# Minibinder variants against a bacterial CYTH domain-containing protein

The target is a CYTH domain-containing protein from bacteria.

Target sequence: MKEIERKFLVKGEFKSFAYQVIPILQGYLSSLPERTVRVRLYGERAYLTIKGISDAKGVSRFEWEKEISPEEARELMKICEPGVIDKSRYLIRVDAHLYEVDEFHGDNTGLILAEIELLSENEVFVKPEWLGEEVTGNPCYYNSFLVKCPYTKWMDK

Starting binder sequence: GAIERMVESNPKFRELYDYVAERFGEKHAEQFKAYVLIMAKENNMTKEQYDRLINQLYYEVLKR

In silico complex, binder last:
Amino acid sequence: MKEIERKFLVKGEFKSFAYQVIPILQGYLSSLPERTVRVRLYGERAYLTIKGISDAKGVSRFEWEKEISPEEARELMKICEPGVIDKSRYLIRVDAHLYEVDEFHGDNTGLILAEIELLSENEVFVKPEWLGEEVTGNPCYYNSFLVKCPYTKWMDK
Amino acid sequence: GAIERMVESNPKFRELYDYVAERFGEKHAEQFKAYVLIMAKENNMTKEQYDRLINQLYYEVLKR
Repeated sequence: MKEIERKFLVKGEFKSFAYQVIPILQGYLSSLPERTVRVRLYGERAYLTIKGISDAKGVSRFEWEKEISPEEARELMKICEPGVIDKSRYLIRVDAHLYEVDEFHGDNTGLILAEIELLSENEVFVKPEWLGEEVTGNPCYYNSFLVKCPYTKWMDK
Repeated sequence: GAIERMVESNPKFRELYDYVAERFGEKHAEQFKAYVLIMAKENNMTKEQYDRLINQLYYEVLKR
């Protein structure tokens, strides 16, 4: 089953609409494409994720994920490659859809991204007034990019 | 330098750069290029490793 994700910048107040806020801290033990190893603290839970590289057609890649304790994740974070993703995820329901609005901190301070998961490309969804320009497919906003090229250090500053 | 020449040697990199520039603007394309250079340098990538990175990004961004 294919999941469709749309991603947007944010241009207005959104926090009062959230029913939950989740702290997220994420780092990479290895950012090599052949063996990506990610540690992620997600609220009170934590995960270790390992991905191989996509095959030649881009259709499949090895993926493995296991929940680990937050204590283990914090120790692993200490030996990650330089750069972390530090953000607060606000969960906001708009009609039948869930927006995940990430407010970035640290080296990515000033960046706010909203994501919505859809069942199809043509699914109709409500765009609240705080939703800004769509950046779906822009690799500059991937977590893997932002750990290496943080938003506060983009060349237009 | 040698890393810059390696990065430019892959035609899929140019396709990705041009796609980002056309759709999101040249500032984003330059940021994307900076990321690729950082990845290649910090991981001391061989040509083969770099080509695999570019193939993955090509799939993720252009969806093939």

All structures and outcomes described here are predictions from a structural model and have not been verified by experiment.

## 1. V20W, R52F and V61F

In the starting binder, V20 and V61 both rest on target P139, and V61 also touches target Y142. Binder R52 forms a salt bridge with target E34 and lies against I53.

The mutant is a much poorer predicted binder, so the start remains the working design. The model cannot place it reliably. Larger rings may crowd target P139, and phenylalanine cannot keep the salt bridge, but these effects cannot be separated.

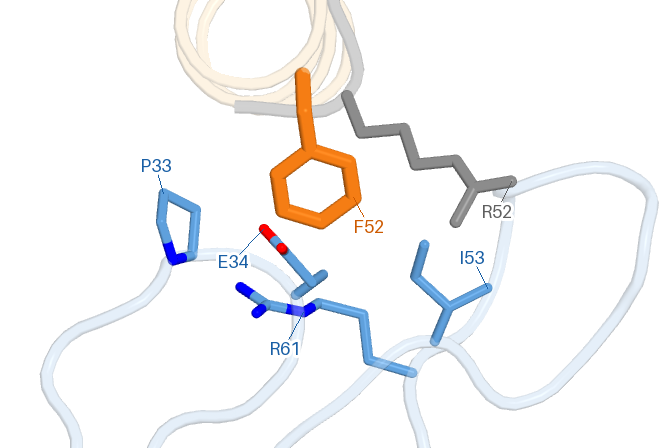
R52F near target P33, E34, I53 and R61, with the old side chain in gray, the new one in orange and target residues in blue. These views use one predicted model apiece and draw its polar contacts as dashes; the discussion ignores those that don't recur across predictions.

## 2. Y19F, L53K and Q56E

Binder Y19 grazes target G137, L53 sits against target P33, and Q56 against target I53.

Predicted binding is about the same, and the changes are not kept. E56 hydrogen-bonds to target S54 and forms a salt bridge with R61, while K53 leaves target P33 and brings a positive charge near that same arginine. Attraction and repulsion may roughly cancel.

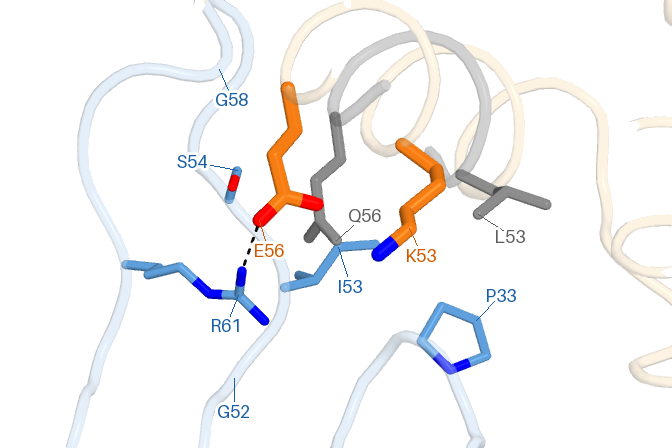
Q56E and L53K with target P33, I53, S54 and R61.

## 3. V20L and Q31L

Binder V20 touches target P139. Q31 lies against target C140, F145 and W154 and hydrogen-bonds to the backbone of M155.

This is a better predicted binder and becomes the working design. L20 stays on target P139, L31 keeps only its contact with target W154, and binder Q56 gains a hydrogen bond to the target S54 backbone. Leucine may fit these nonpolar surfaces better, though neither change is tested alone.

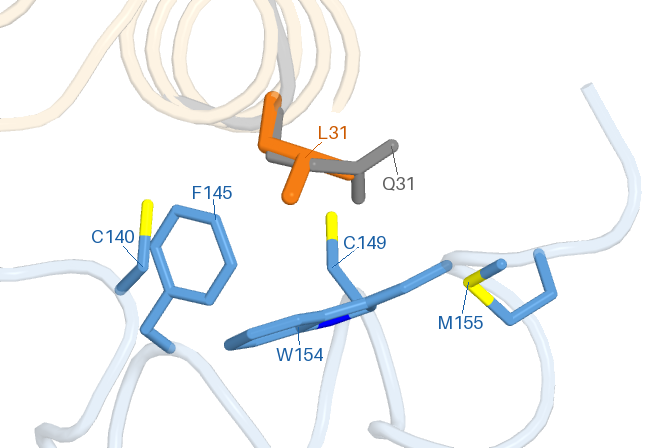
Q31L with target C140, F145, W154 and M155.

## 4. Y59W

Y59, on binder helix 4, lies against G58 in a target loop.

The change leaves predicted binding essentially level, and Y59 stays. W59 covers target K57 and G58 and hydrogen-bonds to the K57 backbone, while binder N55 gains a bond to the target A56 backbone. Extra contact with this part of the loop apparently adds little.

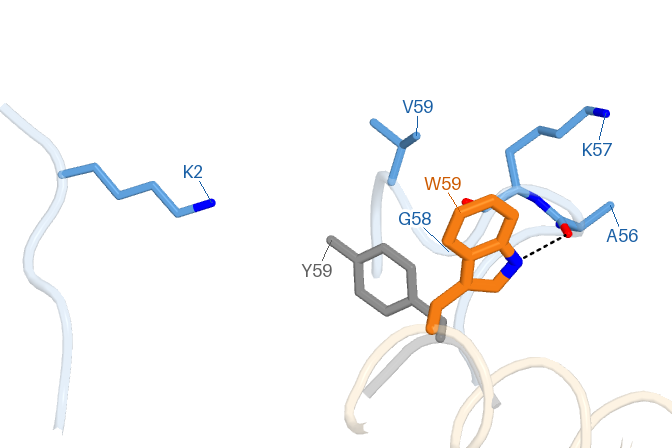
Y59W with target A56, K57 and G58.

## 5. F24Y and Y35H

F24, on binder helix 2, touches target V135 and N138. Y35, on helix 3, rests against target F145, K148 and C149.

Predicted binding is much weaker, and both changes are dropped. The contacts do not explain this: both residues keep their partners, with added hydrogen bonds from Y24 to the target T136 backbone and from H35 to the target F145 backbone. One possibility is that burying more polar rings costs more than those bonds return.

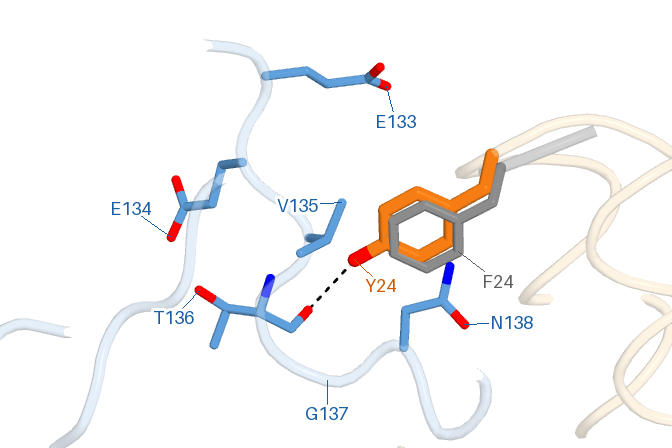
F24Y with target V135, T136 and N138.

## 6. H28F

H28, on binder helix 3, touches target C140 and Y141 and hydrogen-bonds to the latter.

The mutant is an equally good predicted binder, or nearly so, and H28 is retained. F28 loses the hydrogen bond but spreads across target N138, C140, Y141 and W154. Broader packing may make up for the missing polar contact.

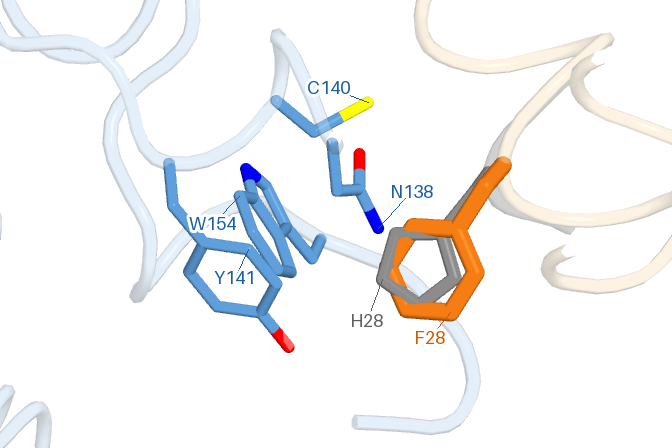
H28F with target N138, C140, Y141 and W154.

## 7. L31W, A34E and M39Y

Along binder helix 3, L31 touches target W154, A34 only just reaches target K157, and M39 lies against target P33 and K148.

Together the changes give a poorer predicted binder and are set aside. W31 adds contact with target K157 and a bond to the M155 backbone, E34 brushes target C149, and Y39 adds a bond to the target S31 backbone. These gains do not account for the decline, which may reflect the added bulk or the new negative charge.

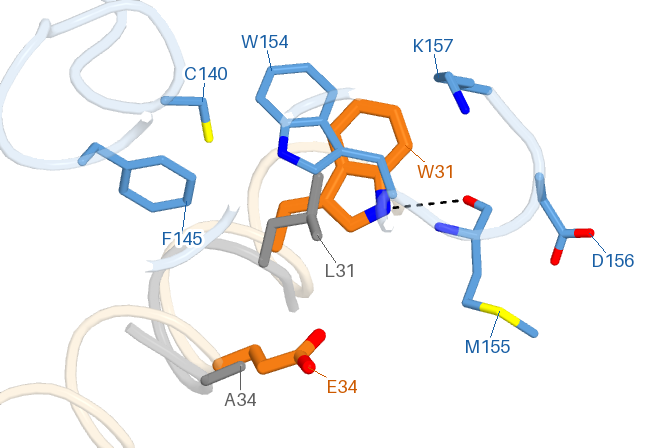
L31W and A34E with target W154, M155, D156 and K157.

## 8. E42Y

E42, near the end of binder helix 3, forms a salt bridge with target K148.

This change alone makes predicted binding much weaker, so E42 stays. No dependable bound arrangement emerges. The likely cause is loss of the charge pair, poor accommodation of a large ring, or both.

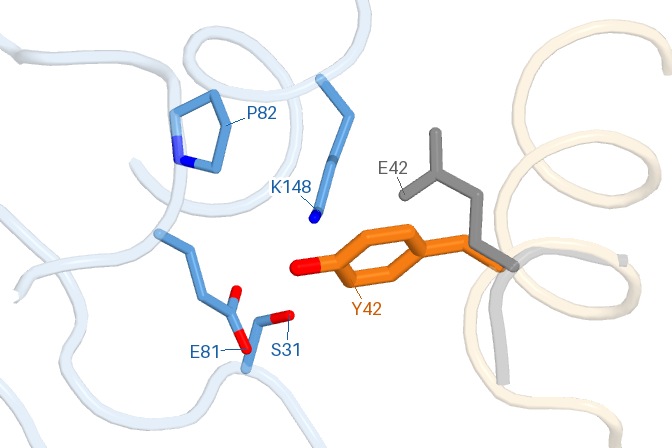
E42Y overlaid on the working design's pose, with target S31, E81 and K148.

## 9. R52Y and L53Y

On binder helix 4, R52 pairs with target E34 and touches I53, while L53 rests on target P33.

Predicted binding weakens, and the working design stands. Y52 touches target E34 and I53 without a salt bridge, and Y53 remains on target P33. The lost charge pair is a plausible cost, although the hydroxyl at binder position 53 could also contribute.

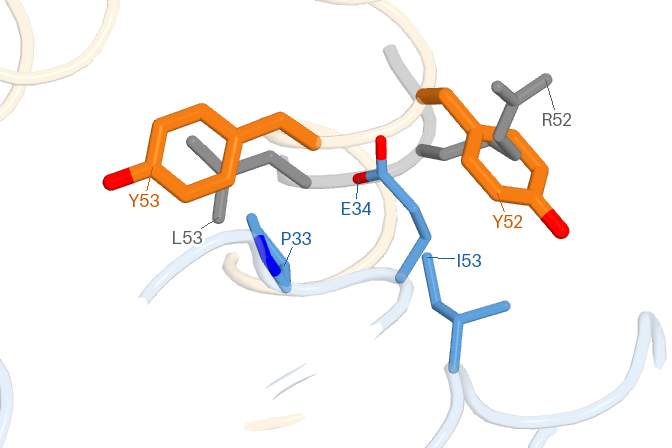
R52Y and L53Y with target P33, E34 and I53.

## 10. F24H, F32I and V61L

Binder F24 lies against target V135 and N138, and both F32 and V61 contact target P139.

The result is a much poorer predicted binder, which is not carried forward. H24 loses target V135, I32 reaches target C140 and F145 as well as P139, and L61 keeps the old contact. As in mutant 5, a more polar ring at position 24 accompanies a large drop, but reshaped packing around target P139 may matter too.

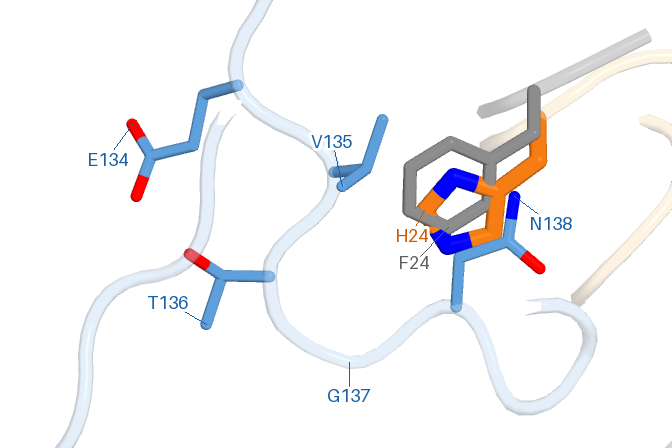
F24H with target V135, G137 and N138.

## 11. R23S, F24A and E42Y

Binder R23 makes glancing contact with target T136, F24 covers target V135 and N138, and E42 pairs with target K148.

Predicted binding is far weaker, and none of the changes is kept. The model finds no convincing complex. E42Y has this effect by itself in mutant 8, so the result says little about shortening the side chains at positions 23 and 24.

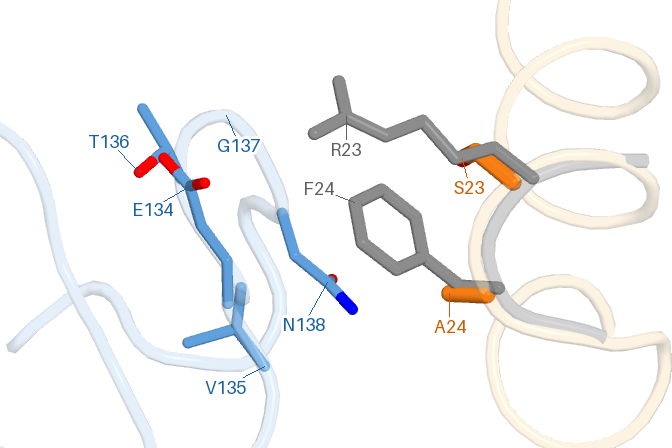
F24A and R23S overlaid on the working design's pose, with target V135, T136 and N138.

## 12. H28Y, Y35I and M39Q

Binder H28 touches target C140 and hydrogen-bonds to Y141. Y35 rests on target F145, K148 and C149, and M39 on target P33 and K148.

This much poorer predicted binder is discarded. Y28 still bonds to target Y141, I35 touches target F145, C149 and W154, and Q39 bonds to the target K148 backbone. However, the binder shifts, parting F32 from target P139, E42 from target K148 and N43 from target L32. The original helix 3 side chains probably help hold these contacts in register.

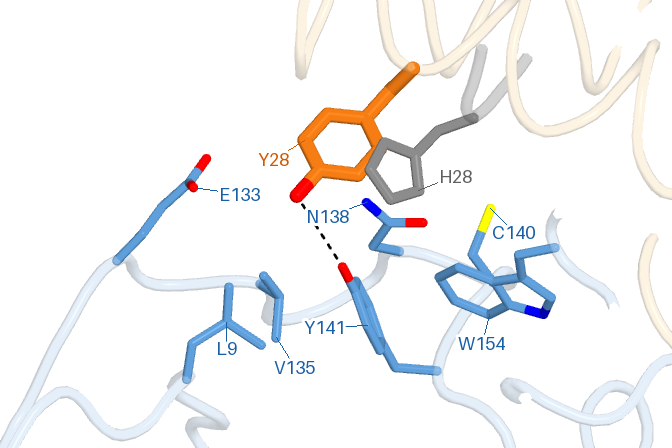
H28Y with target N138, C140, Y141 and W154.

## 13. N43V, R52Y and E60M

Binder N43 touches target L32. R52 lies against target I53 and forms a salt bridge with E34, and E60 forms another with target R61.

The mutant is a poorer predicted binder and is not adopted. V43 stays on target L32, Y52 keeps only target I53, and M60 meets target Y142. Giving up the salt bridges is a likely cost. R52Y also appears in mutant 9, but neither mutant isolates it.

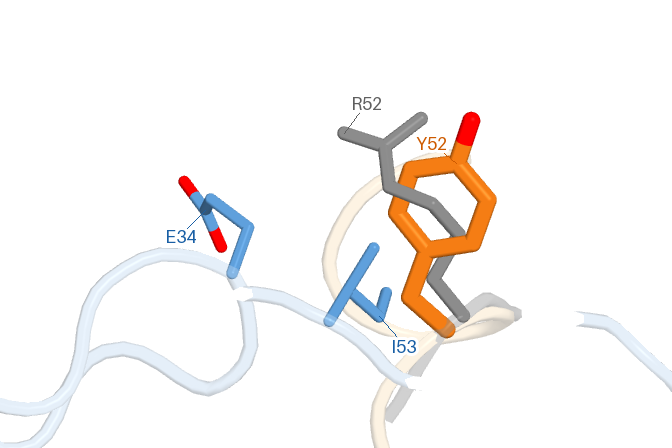
R52Y with target E34 and I53.

## 14. L31G and M39Y

Binder L31 leans on target W154, and M39 on target P33 and K148.

Much weaker predicted binding leaves the working design as it is. The mutant's position on the target is too uncertain to read contacts from. Glycine removes the side chain that meets target W154 and tends to destabilize helices, which may add to any cost of M39Y, a change shared with mutant 7.

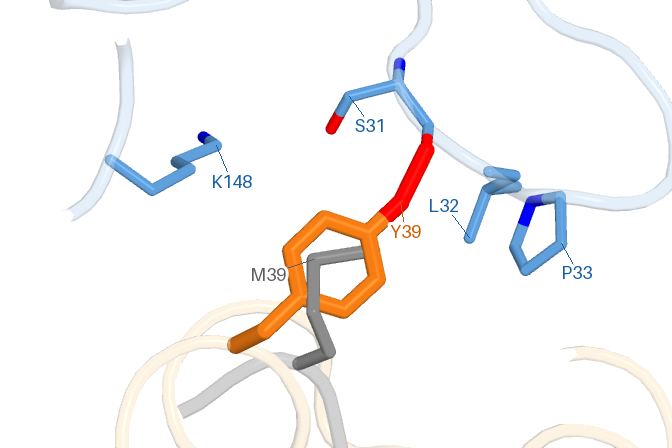
M39Y with target S31, L32, P33 and K148.

## 15. A34R

A34, on binder helix 3, has only marginal contact with target K157.

Predicted binding is stronger, and the mutant becomes the working design. R34 lies against target C149 and hydrogen-bonds to the backbones of K153 and D156. The gain belongs to this single change, probably because arginine is long enough to donate hydrogen bonds to backbone carbonyls beyond alanine's reach. The glutamate placed here in mutant 7 cannot act as such a donor.

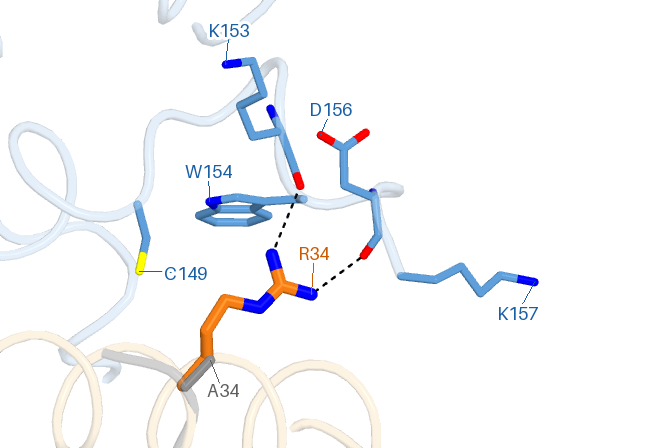
A34R with target C149, K153, D156 and K157.

## 16. F24T, Y35F and N43L

In the working design, F24 touches target V135, G137 and N138, Y35 touches target F145 and K148, and N43 touches target L32.

The combination is a far poorer predicted binder and is dropped. It has no reliably modelled binding mode. Losing the large ring at position 24 is a reasonable suspect, though the polar groups removed at positions 35 and 43 cannot be ruled out.

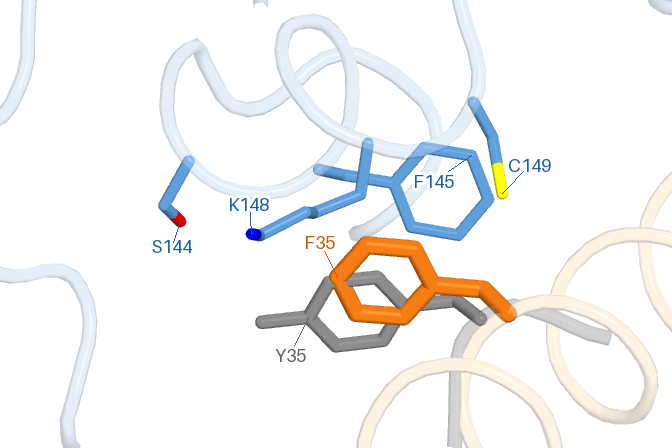
Y35F overlaid on the working design's pose, with target S144, F145, K148 and C149.

## 17. K27R and N43Y

Binder K27 skims target W154 and M155, and N43 sits against target L32.

Predicted binding hardly moves, and neither change is kept. R27 bonds to the target W154 backbone. Y43 touches target S31 and L32 and hydrogen-bonds to E81, K148 and the S31 backbone. Losses elsewhere may offset these gains, since binder R34, I38 and M39 lose their packing against target C149, K148 and P33, respectively.

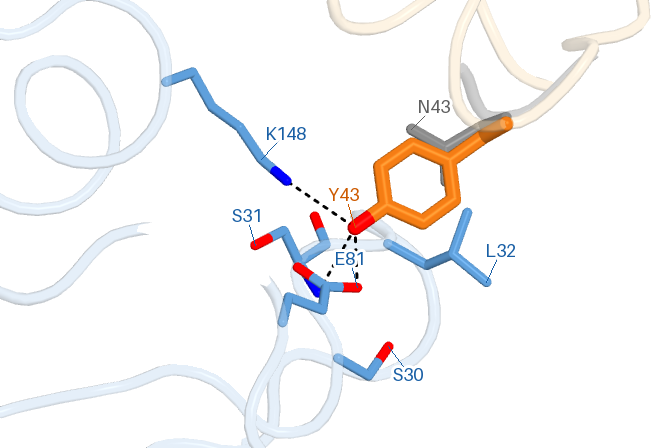
N43Y with target S31, L32, E81 and K148.

## 18. K27N, N43H and L53F

Binder K27 lies at the fringe of target W154 and M155, N43 touches target L32, and L53 touches target P33.

The mutant is a better predicted binder and takes over as the working design. N27 has no lasting target contact, H43 keeps target L32 and adds packing and a hydrogen bond with S31, and F53 rests on target P33. The histidine contacts and an aromatic face against proline could each help, though their shares are unknown. The gain comes despite binder E42 now lying near the like-charged target E81.

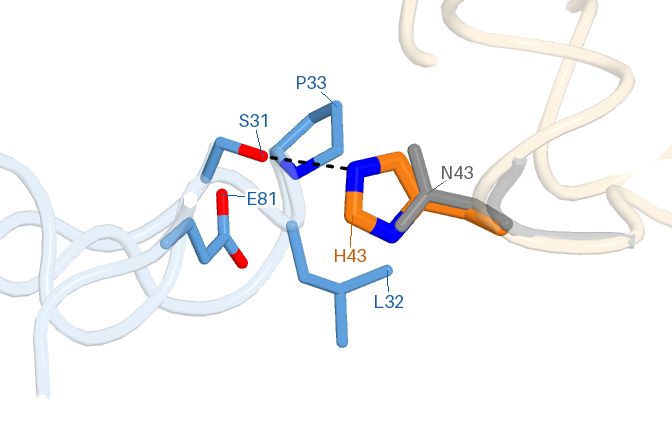
N43H with target S31, L32, P33 and E81.

## 19. Y35D

Y35, midway along binder helix 3, lies against target F145 and K148.

Predicted binding is weaker, so Y35 stays. D35 touches target F145 and C149 but loses K148, forming no salt bridge with it despite the opposite charge. A short, charged side chain probably covers this largely nonpolar patch less well than tyrosine.

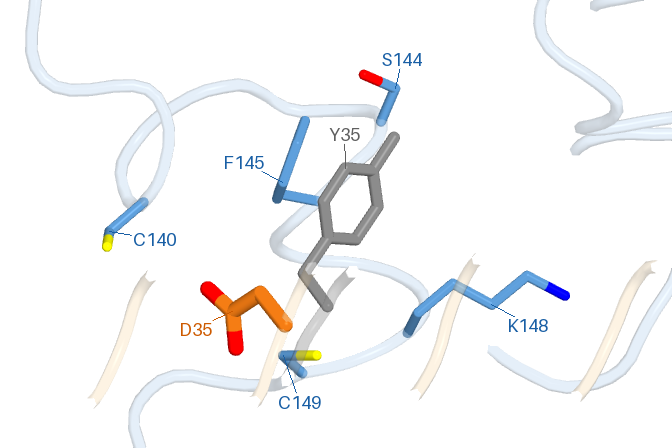
Y35D with target F145, K148 and C149.

## The final design and what the target wants

The best design is mutant 18, a much better predicted binder than the start, with a confidently modelled interface. It carries V20L, K27N, Q31L, A34R, N43H and L53F.

Final binder sequence: GAIERMVESNPKFRELYDYLAERFGENHAELFKRYVLIMAKEHNMTKEQYDRFINQLYYEVLKR

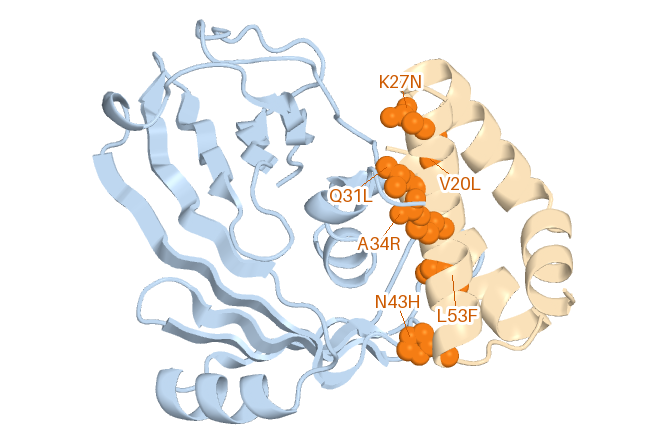
The final complex, with the target in pale blue, the binder in pale orange and side chains that differ from the start as orange spheres.

The predictions favor nonpolar cover for the target's prolines and nearby hydrophobic residues. Binder L20, F32 and V61 surround target P139, F24 covers target V135, L31 meets target W154, and M39 and F53 lie on target P33. Every mutant that replaces F24 is a much poorer predicted binder, although each also carries other changes.

The clearest evidence comes from single changes on binder helix 3. These favor arginine at position 34 to reach the target backbone at K153 and D156, tyrosine over aspartate at 35 against target F145, and glutamate at 42 to pair with target K148. Combined changes give less direct support to histidine at 43 beside target S31, and to keeping the charges of binder R52 and E60, although only E60 retains its salt bridge in the final model. Binder positions 28 and 59 each tolerate another aromatic residue, phenylalanine and tryptophan respectively, without gain.

The predictions disfavor tyrosine at binder position 42 and aspartate at 35. They also disfavor combinations that put large rings at 20 and 61, a smaller or more polar residue at 24, glycine at 31 or tyrosine at 39. Extra hydrogen bonds alone are a poor guide, since several mutants gain them while predicted binding stays level or weakens.